The target is the molybdopterin synthase sulfur carrier subunit from unclassified Euryarchaeota.

Target sequence: MNDAGGVKITLLAFGPLAETLNWKRNELTVPHSTKIDAVLRILEIDEWKSQGLLVAINGLRCGFEAELGQGDELALLPPVSGG

Starting nanobody, numbered sequentially along the chain: EVQLVESGGGLVQAGDSLRLSCTASGRIRESRAVAWFRQAPGKEREFVSVILRVLDFTDYADSVRGRFSISADSAKNTVYLQMNSLKPEDTAVYYCAVSRPILDIFRVKVDDFDHWGQGTQVTVSS

Here is the predicted structure of the unmutated complex.
């Protein structure tokens, strides 16, 4: 395991998820090779997956199995109630 | 509402080993860190070791690295601290604790923990 303190990522939360978390932007430091699914479990928002949560790294939609790298920006995109 | 009970403390001689157990009254989410802290008389509570199962991550204070090992048995709701090559300066009350969600597991602080056990005394004689 790398002992350099892992990777630091930026978290972006939108809509009702931002209200639940009480922030729109935050930072998270995790070990190398951490997957998005683990981040959702760390934040205790993994139940949002069944509610249609989508995720993106650096603006690109991806699956929950994608790994995070240093400086990545992880967007947490809850479903929009519009129609 | 999770209760933690430490056990395994005692009086030993320098160089001996002890294994502490921290048993929880219910299942601890894998997203929550479990840590050992210790407090010697007249000193502040200090970090010893941490495990975060969701990330398969462990870490140790420099003073115990290489001598102590933390592990978990999820089936028993128990976290262990194996303490080898004990020294008189390891004498303290050892507490286990469960965290709130942690945003930086590499900088674990007392304030990150909101559930604490009552502690178990470890005394290492010279």
């Amino acid at each position: 395991m790398n002992d350099a303190g892992g990777v630091k990522i930026t978290l972006l939360a939108f809509g009702p998820l931002a209200e639940t978390l009480n922030w729109k932007r935050n930072e998270l430091t995790v070990p190398h090779s951490t997957k998005i699914d683990a981040v959702l479990r760390i934040l205790e928002i993994d139940e949002w997956k069944s509610q249609g949560l989508l995720v993106a790294i650096n603006g690109l939609r991806c699956g929950f199995e994608a790994e995070l790298g240093q400086g990545d920006e992880l967007a947490l995109l809850p479903p929009v109630s519009g129609g | 509402e999770v209760q933690l009970v430490e056990s395994g403390g005692g009086l030993v001689q320098a160089g001996d080993s002890l294994r502490l157990s921290c048993t929880a009254s219910g299942r601890i989410r894998e997203s929550r860190a479990v840590a050992w802290f210790r407090q010697a008389p007249g000193k502040e509570r200090e970090f010893v070791s941490v495990i975060l199962r969701v990330l398969d991550f462990t870490d140790y204070a420099d003073s115990v690295r290489g001598r102590f090992s933390i592990s978990a048995d999820s089936a028993k709701n128990t976290v262990y601290l194996q303490m080898n090559s004990l020294k008189p300066e390891d004498t303290a009350v050892y507490y286990c604790a469960v965290s709130r969600p942690i945003l930086d597991i590499f900088r674990v602080k007392v304030d990150d923990f909101d559930h604490w056990g009552q502690g178990t005394q470890v005394t290492v004689s010279s």

Every structure and binding outcome here is predicted by computation rather than measured.

## Mutant 1: Resizing CDR3 side chains

L103→V/F106→W is a poorer predicted binder than the starting design, which remains the incumbent. In the binder's CDR3, L103 rests against target L28 and makes a backbone hydrogen bond with T29, whereas valine holds no steady contact. W106 keeps most of phenylalanine's contacts but loses target V30. Binder I102 picks up target L43, apparently too little to compensate. Either substitution could be responsible.

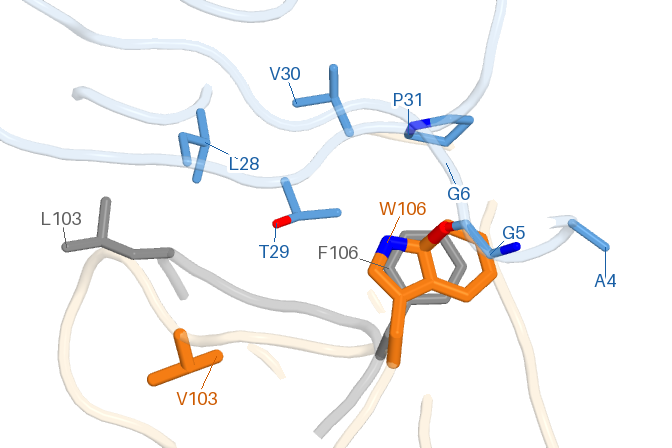
L103→V/F106→W beside target L28, T29, V30 and P31, with old side chains gray, new ones orange and target residues blue. Here and below, any dashes link polar atoms that lie close in one sampled model; some don't hold up in repeat predictions, and the text doesn't count them.

## Mutant 2: Methionine in CDR2

L55→M brings a predicted loss. Leucine lies against target P31 and I42, and methionine keeps both while also reaching T34. The contacts alone don't explain the result, though holding a more flexible side chain in place may carry a cost.

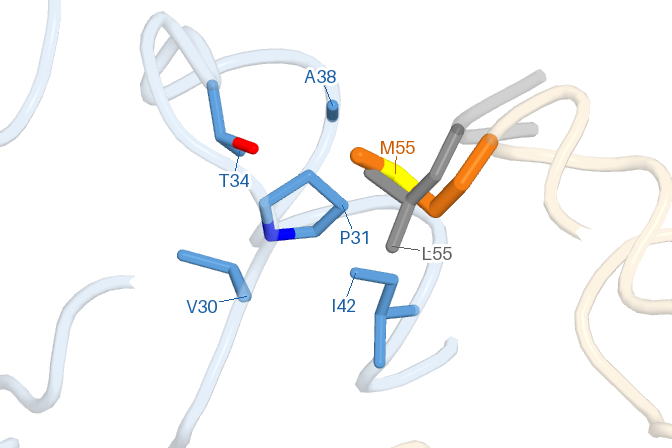
L55→M near target P31, T34 and I42.

## Mutant 3: Lysine and serine

R29→K/F106→S is predicted to bind worse. In CDR1, lysine preserves arginine's salt bridge to target E44 but not its packing. F106 covers target G5, G6 and T29 through P31, while the small, polar serine only grazes A4 and T29. Binder V54 and I105 gain contacts, but these seem not to replace the lost packing.

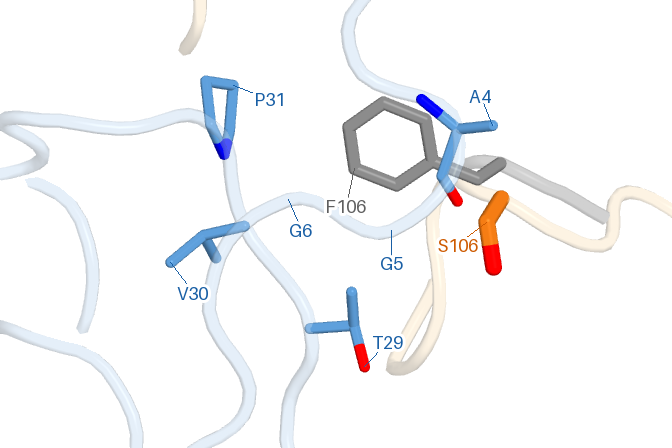
F106→S beside target G5, G6 and T29 through P31.

## Mutant 4: Glutamine and valine

For R29→Q/F106→V, the predicted effect is strongly negative. The nanobody cannot be placed reliably on the target, so there are no new contacts to read. Glutamine lacks the charge that paired with target E44, and valine offers less surface than the ring it replaces. Weakening both spots at once may be too much.

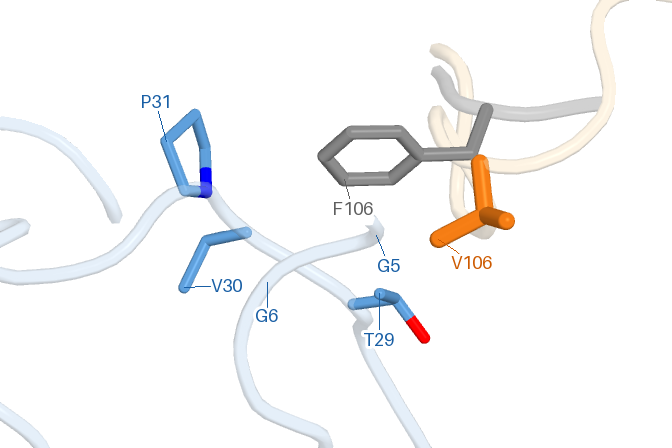
F106→V with target G5, G6 and T29 through P31.

## Mutant 5: Glycine and phenylalanine

R32→G/L103→F leaves predicted binding about the same, and the starting design stays. Glycine gives up the salt bridge from CDR1's R32 to target E44, and binder R29 stops packing there too. Meanwhile, F103 keeps leucine's contacts and extends to target N26 and L43. A gain in one loop may be cancelling a loss in the other.

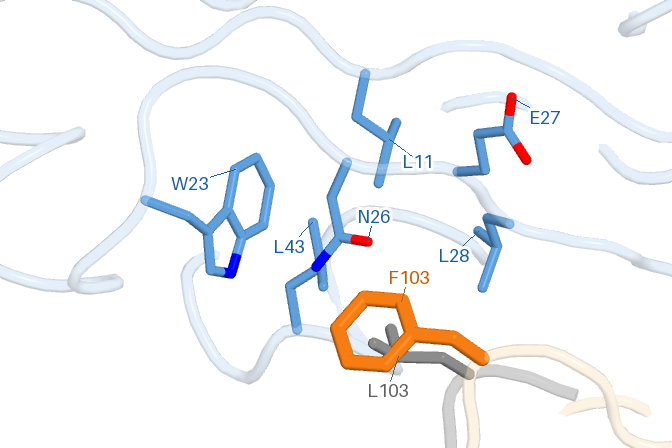
L103→F among target N26, L28 and L43.

## Mutant 6: Glycine at position 31

S31→G is a better predicted binder and becomes the incumbent. This CDR1 serine touches target I42 and hydrogen-bonds to E44, while glycine merely brushes R41 and I42. However, V54 in the binder's CDR2 now meets target A38 and I42. Removing the side chain may let the nanobody settle against this helix, trading a hydrogen bond for hydrophobic contact.

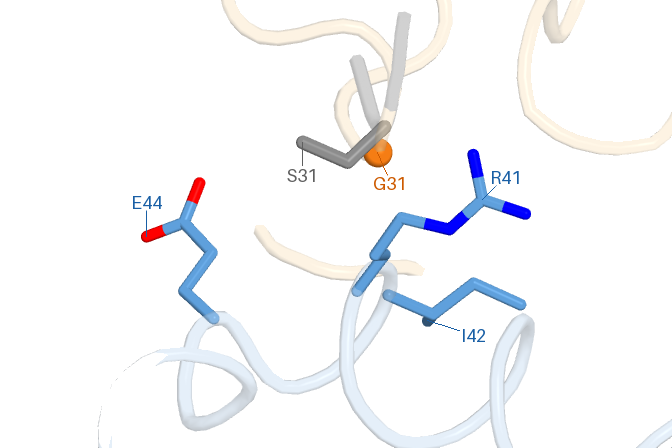
S31→G beside target R41, I42 and E44.

## Mutant 7: Isoleucine at position 31

G31→I produces a large predicted loss. Glycine sits close to target R41 and I42, and with isoleucine no dependable binding arrangement emerges. A bulky, branched side chain probably crowds the helix, consistent with the preference for glycine over serine.

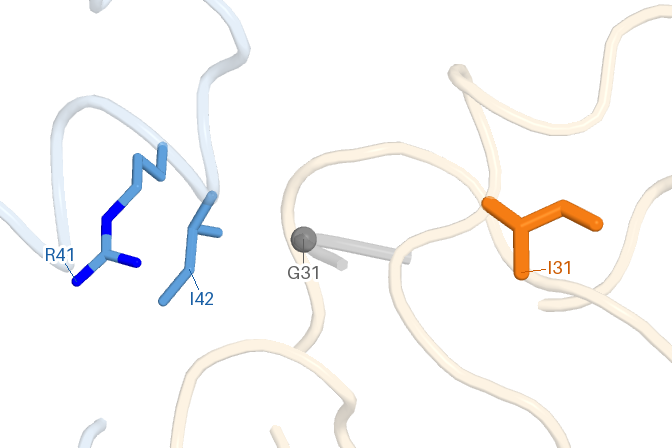
G31→I laid onto the incumbent's pose, near target R41 and I42.

## Mutant 8: Neighbors in CDR3

I102→L/L103→F is predicted to bind better, and both substitutions carry forward. Position 102 only skims target L28 and I42 with either residue. F103 retains the L28 contact and the backbone bond to T29, and adds target L11, W23, N26 and L43. An aromatic ring spreading over this largely hydrophobic patch is a plausible explanation, although neither substitution is tested alone.

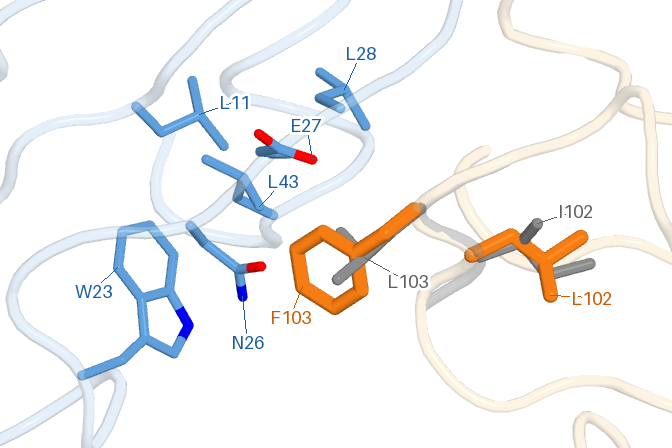
I102→L/L103→F with target L11, W23, N26, L28 and L43.

## Mutant 9: Aspartate at position 101

P101→D is a far poorer predicted binder. Both residues make only glancing contact with target I42, but farther along CDR3, F103 loses target N26, L28 and the backbone bond to T29, while L102 gains L43. Proline's rigid ring may be shaping the loop so that F103 can meet the target strand.

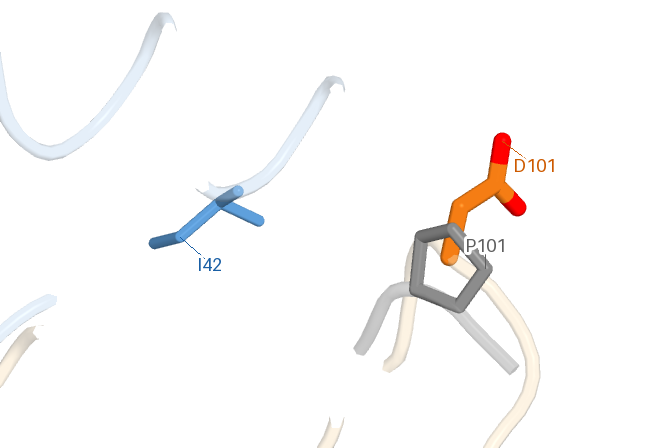
P101→D next to target I42.

## Mutant 10: Changing charges

The predicted effect of R32→D/F103→K is sharply negative. Aspartate replaces a salt bridge with a like charge beside target E44. Lysine keeps the backbone bond to T29 and hydrogen-bonds to target N26, but gives up the ring's hydrophobic contacts. Repulsion and lost packing probably both contribute.

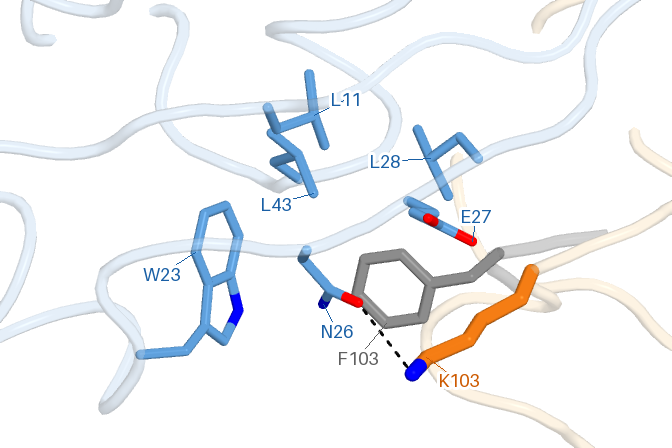
F103→K among target L11, W23, N26, L28 and L43.

## Mutant 11: Shorter side chains

E30→D/L52→V gives a predicted gain and takes over as the incumbent. In CDR1, aspartate keeps glutamate's salt bridge to target R41, though it no longer lies along that side chain. Position 52 in CDR2 has no lasting target contact before or after. The contacts don't reveal why the pair helps or which substitution matters.

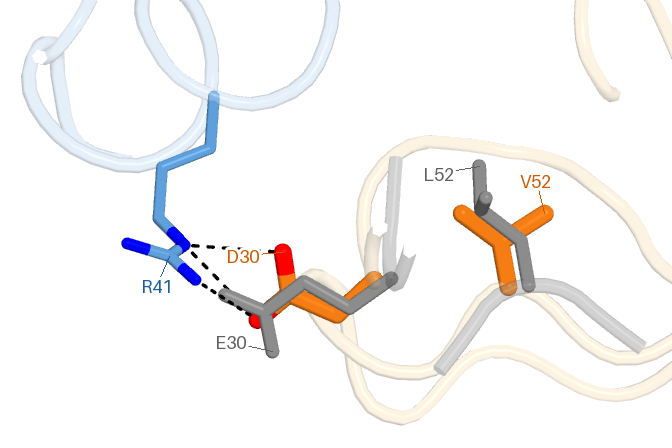
E30→D/L52→V with target R41.

## Mutant 12: Methionine and valine

L55→M/F106→V is predicted to bind worse. In the incumbent, L55 reaches target T34 as well as P31 and I42, and here methionine drops T34. V106 loses target G6 and T29, although binder I105 gains V30 and I42. Since L55→M was already unfavorable alone, the blame cannot simply go to valine.

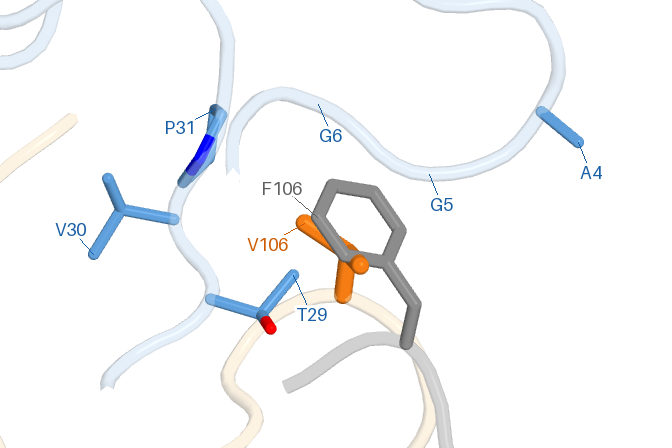
F106→V near target G5, G6 and T29 through P31.

## Mutant 13: Proline and serine

A large predicted loss follows L55→P/F103→S. The modelled complex is too uncertain to assign contacts. Serine removes the ring that lay against target L28 and L43, while proline replaces the leucine spanning P31 and I42 and may distort CDR2. Together they plausibly strip away much of the hydrophobic interface.

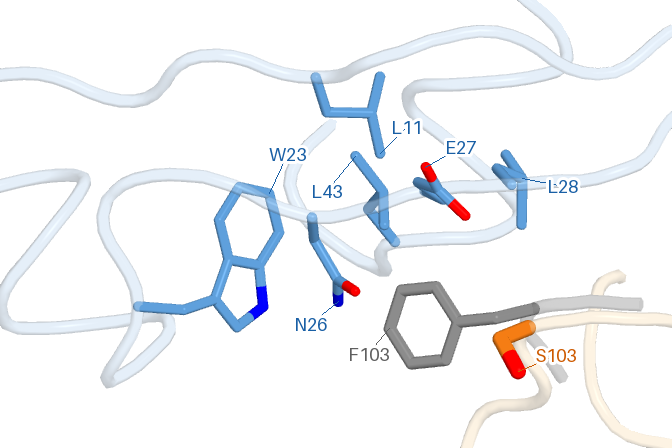
F103→S with target N26, L28 and L43.

## Mutant 14: Lysine and tryptophan

R32→K/L55→W is a much poorer predicted binder. Tryptophan keeps leucine's contacts and adds target V30 and a hydrogen bond to T34. K32 still pairs with target E44 but no longer packs there, and binder R29 loses its own salt bridge to E44. That weakened network may outweigh the added contacts, or the large ring may fit awkwardly.

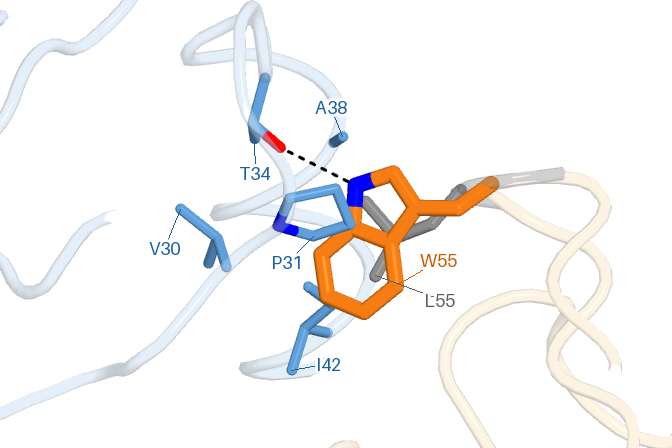
L55→W beside target V30, P31, T34 and I42.

## Mutant 15: Positions 57 and 101

F57→D/P101→L is predicted to bind far worse. In CDR2, aspartate loses phenylalanine's light touch on target P31. L101 presses against target E44, which proline only grazed, and the salt bridge from binder R29 to E44 disappears. Replacing proline may again disturb the loop's surroundings, though D57 could share the blame.

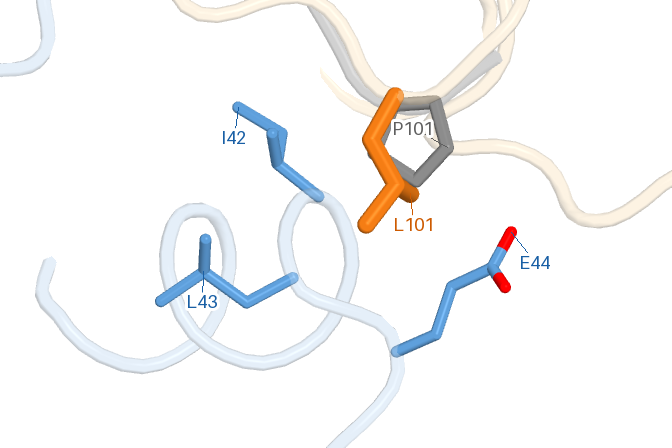
P101→L near target I42, L43 and E44.

## Mutant 16: Tryptophan at position 30

D30→W causes a large predicted loss. Aspartate forms a salt bridge with target R41, whereas tryptophan makes only marginal contact. Both acids tried here form that bridge, suggesting that this position needs negative charge more than surface area.

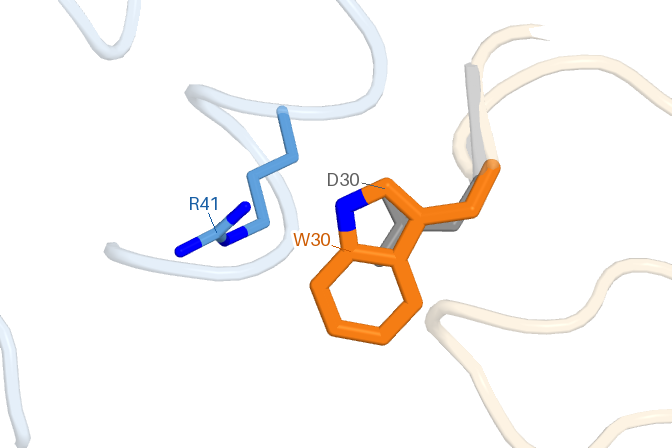
D30→W beside target R41.

## Mutant 17: Isoleucine at position 106

With F106→I, the predicted effect is roughly neutral, so the incumbent stays. Isoleucine loses target G5 but holds G6 and T29 through P31, and neighboring binder I105 gains V30 and I42. An aromatic ring seems dispensable here if another hydrophobic side chain covers similar ground.

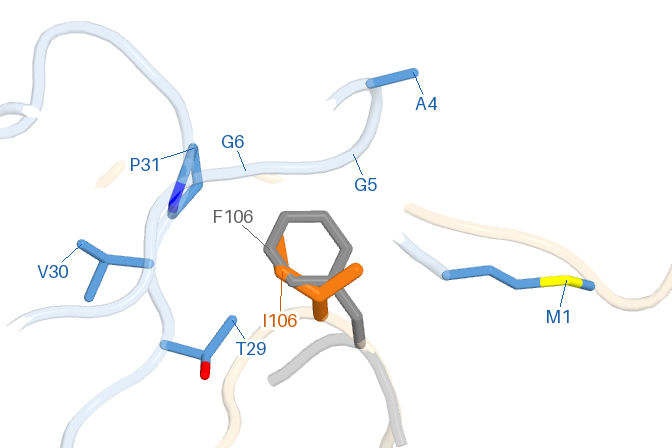
F106→I with target G5, G6 and T29 through P31.

## What this target wants

The best design overall is mutant 11, which carries E30→D/S31→G/L52→V/I102→L/L103→F. It is a far better predicted binder than the start, with a confidently modelled interface.

Final sequence: EVQLVESGGGLVQAGDSLRLSCTASGRIRDGRAVAWFRQAPGKEREFVSVIVRVLDFTDYADSVRGRFSISADSAKNTVYLQMNSLKPEDTAVYYCAVSRPLFDIFRVKVDDFDHWGQGTQVTVSS

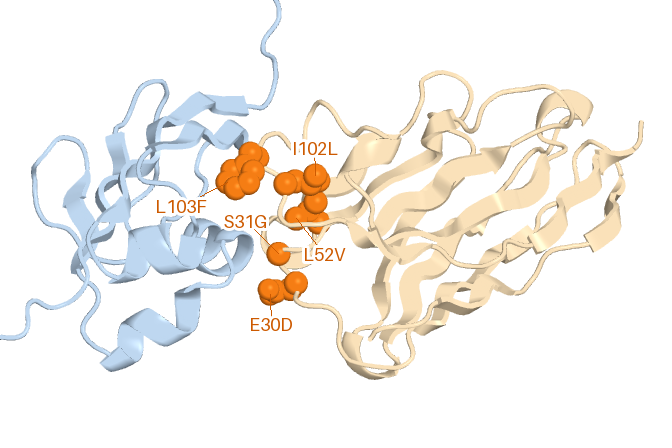
The final complex, with the target pale blue, the binder pale orange and side chains that differ from the start as orange spheres.

The predictions favor a CDR1 that complements the target's charges: arginines at binder positions 29 and 32 for target E44, and an acid at 30 for target R41. Glycine is preferred at 31, probably because it leaves room for the target helix.

Elsewhere, they favor hydrophobic coverage. Binder V54 meets the helix at A38, R41 and I42, and L55 spans target P31, T34 and I42. Binder F103 covers target N26, L28 and L43 while its backbone pairs with T29. Phenylalanine or isoleucine at 106 suits the target surface around G6 and T29 through P31. Proline at 101 appears to support these contacts despite making little of its own.

The predictions argue against bulk at 31, losing the acid at 30, replacing P101 and putting methionine at 55. On the weaker evidence of paired substitutions, they also discourage negative charge at 32, proline or tryptophan at 55, and small or polar side chains at 103 and 106.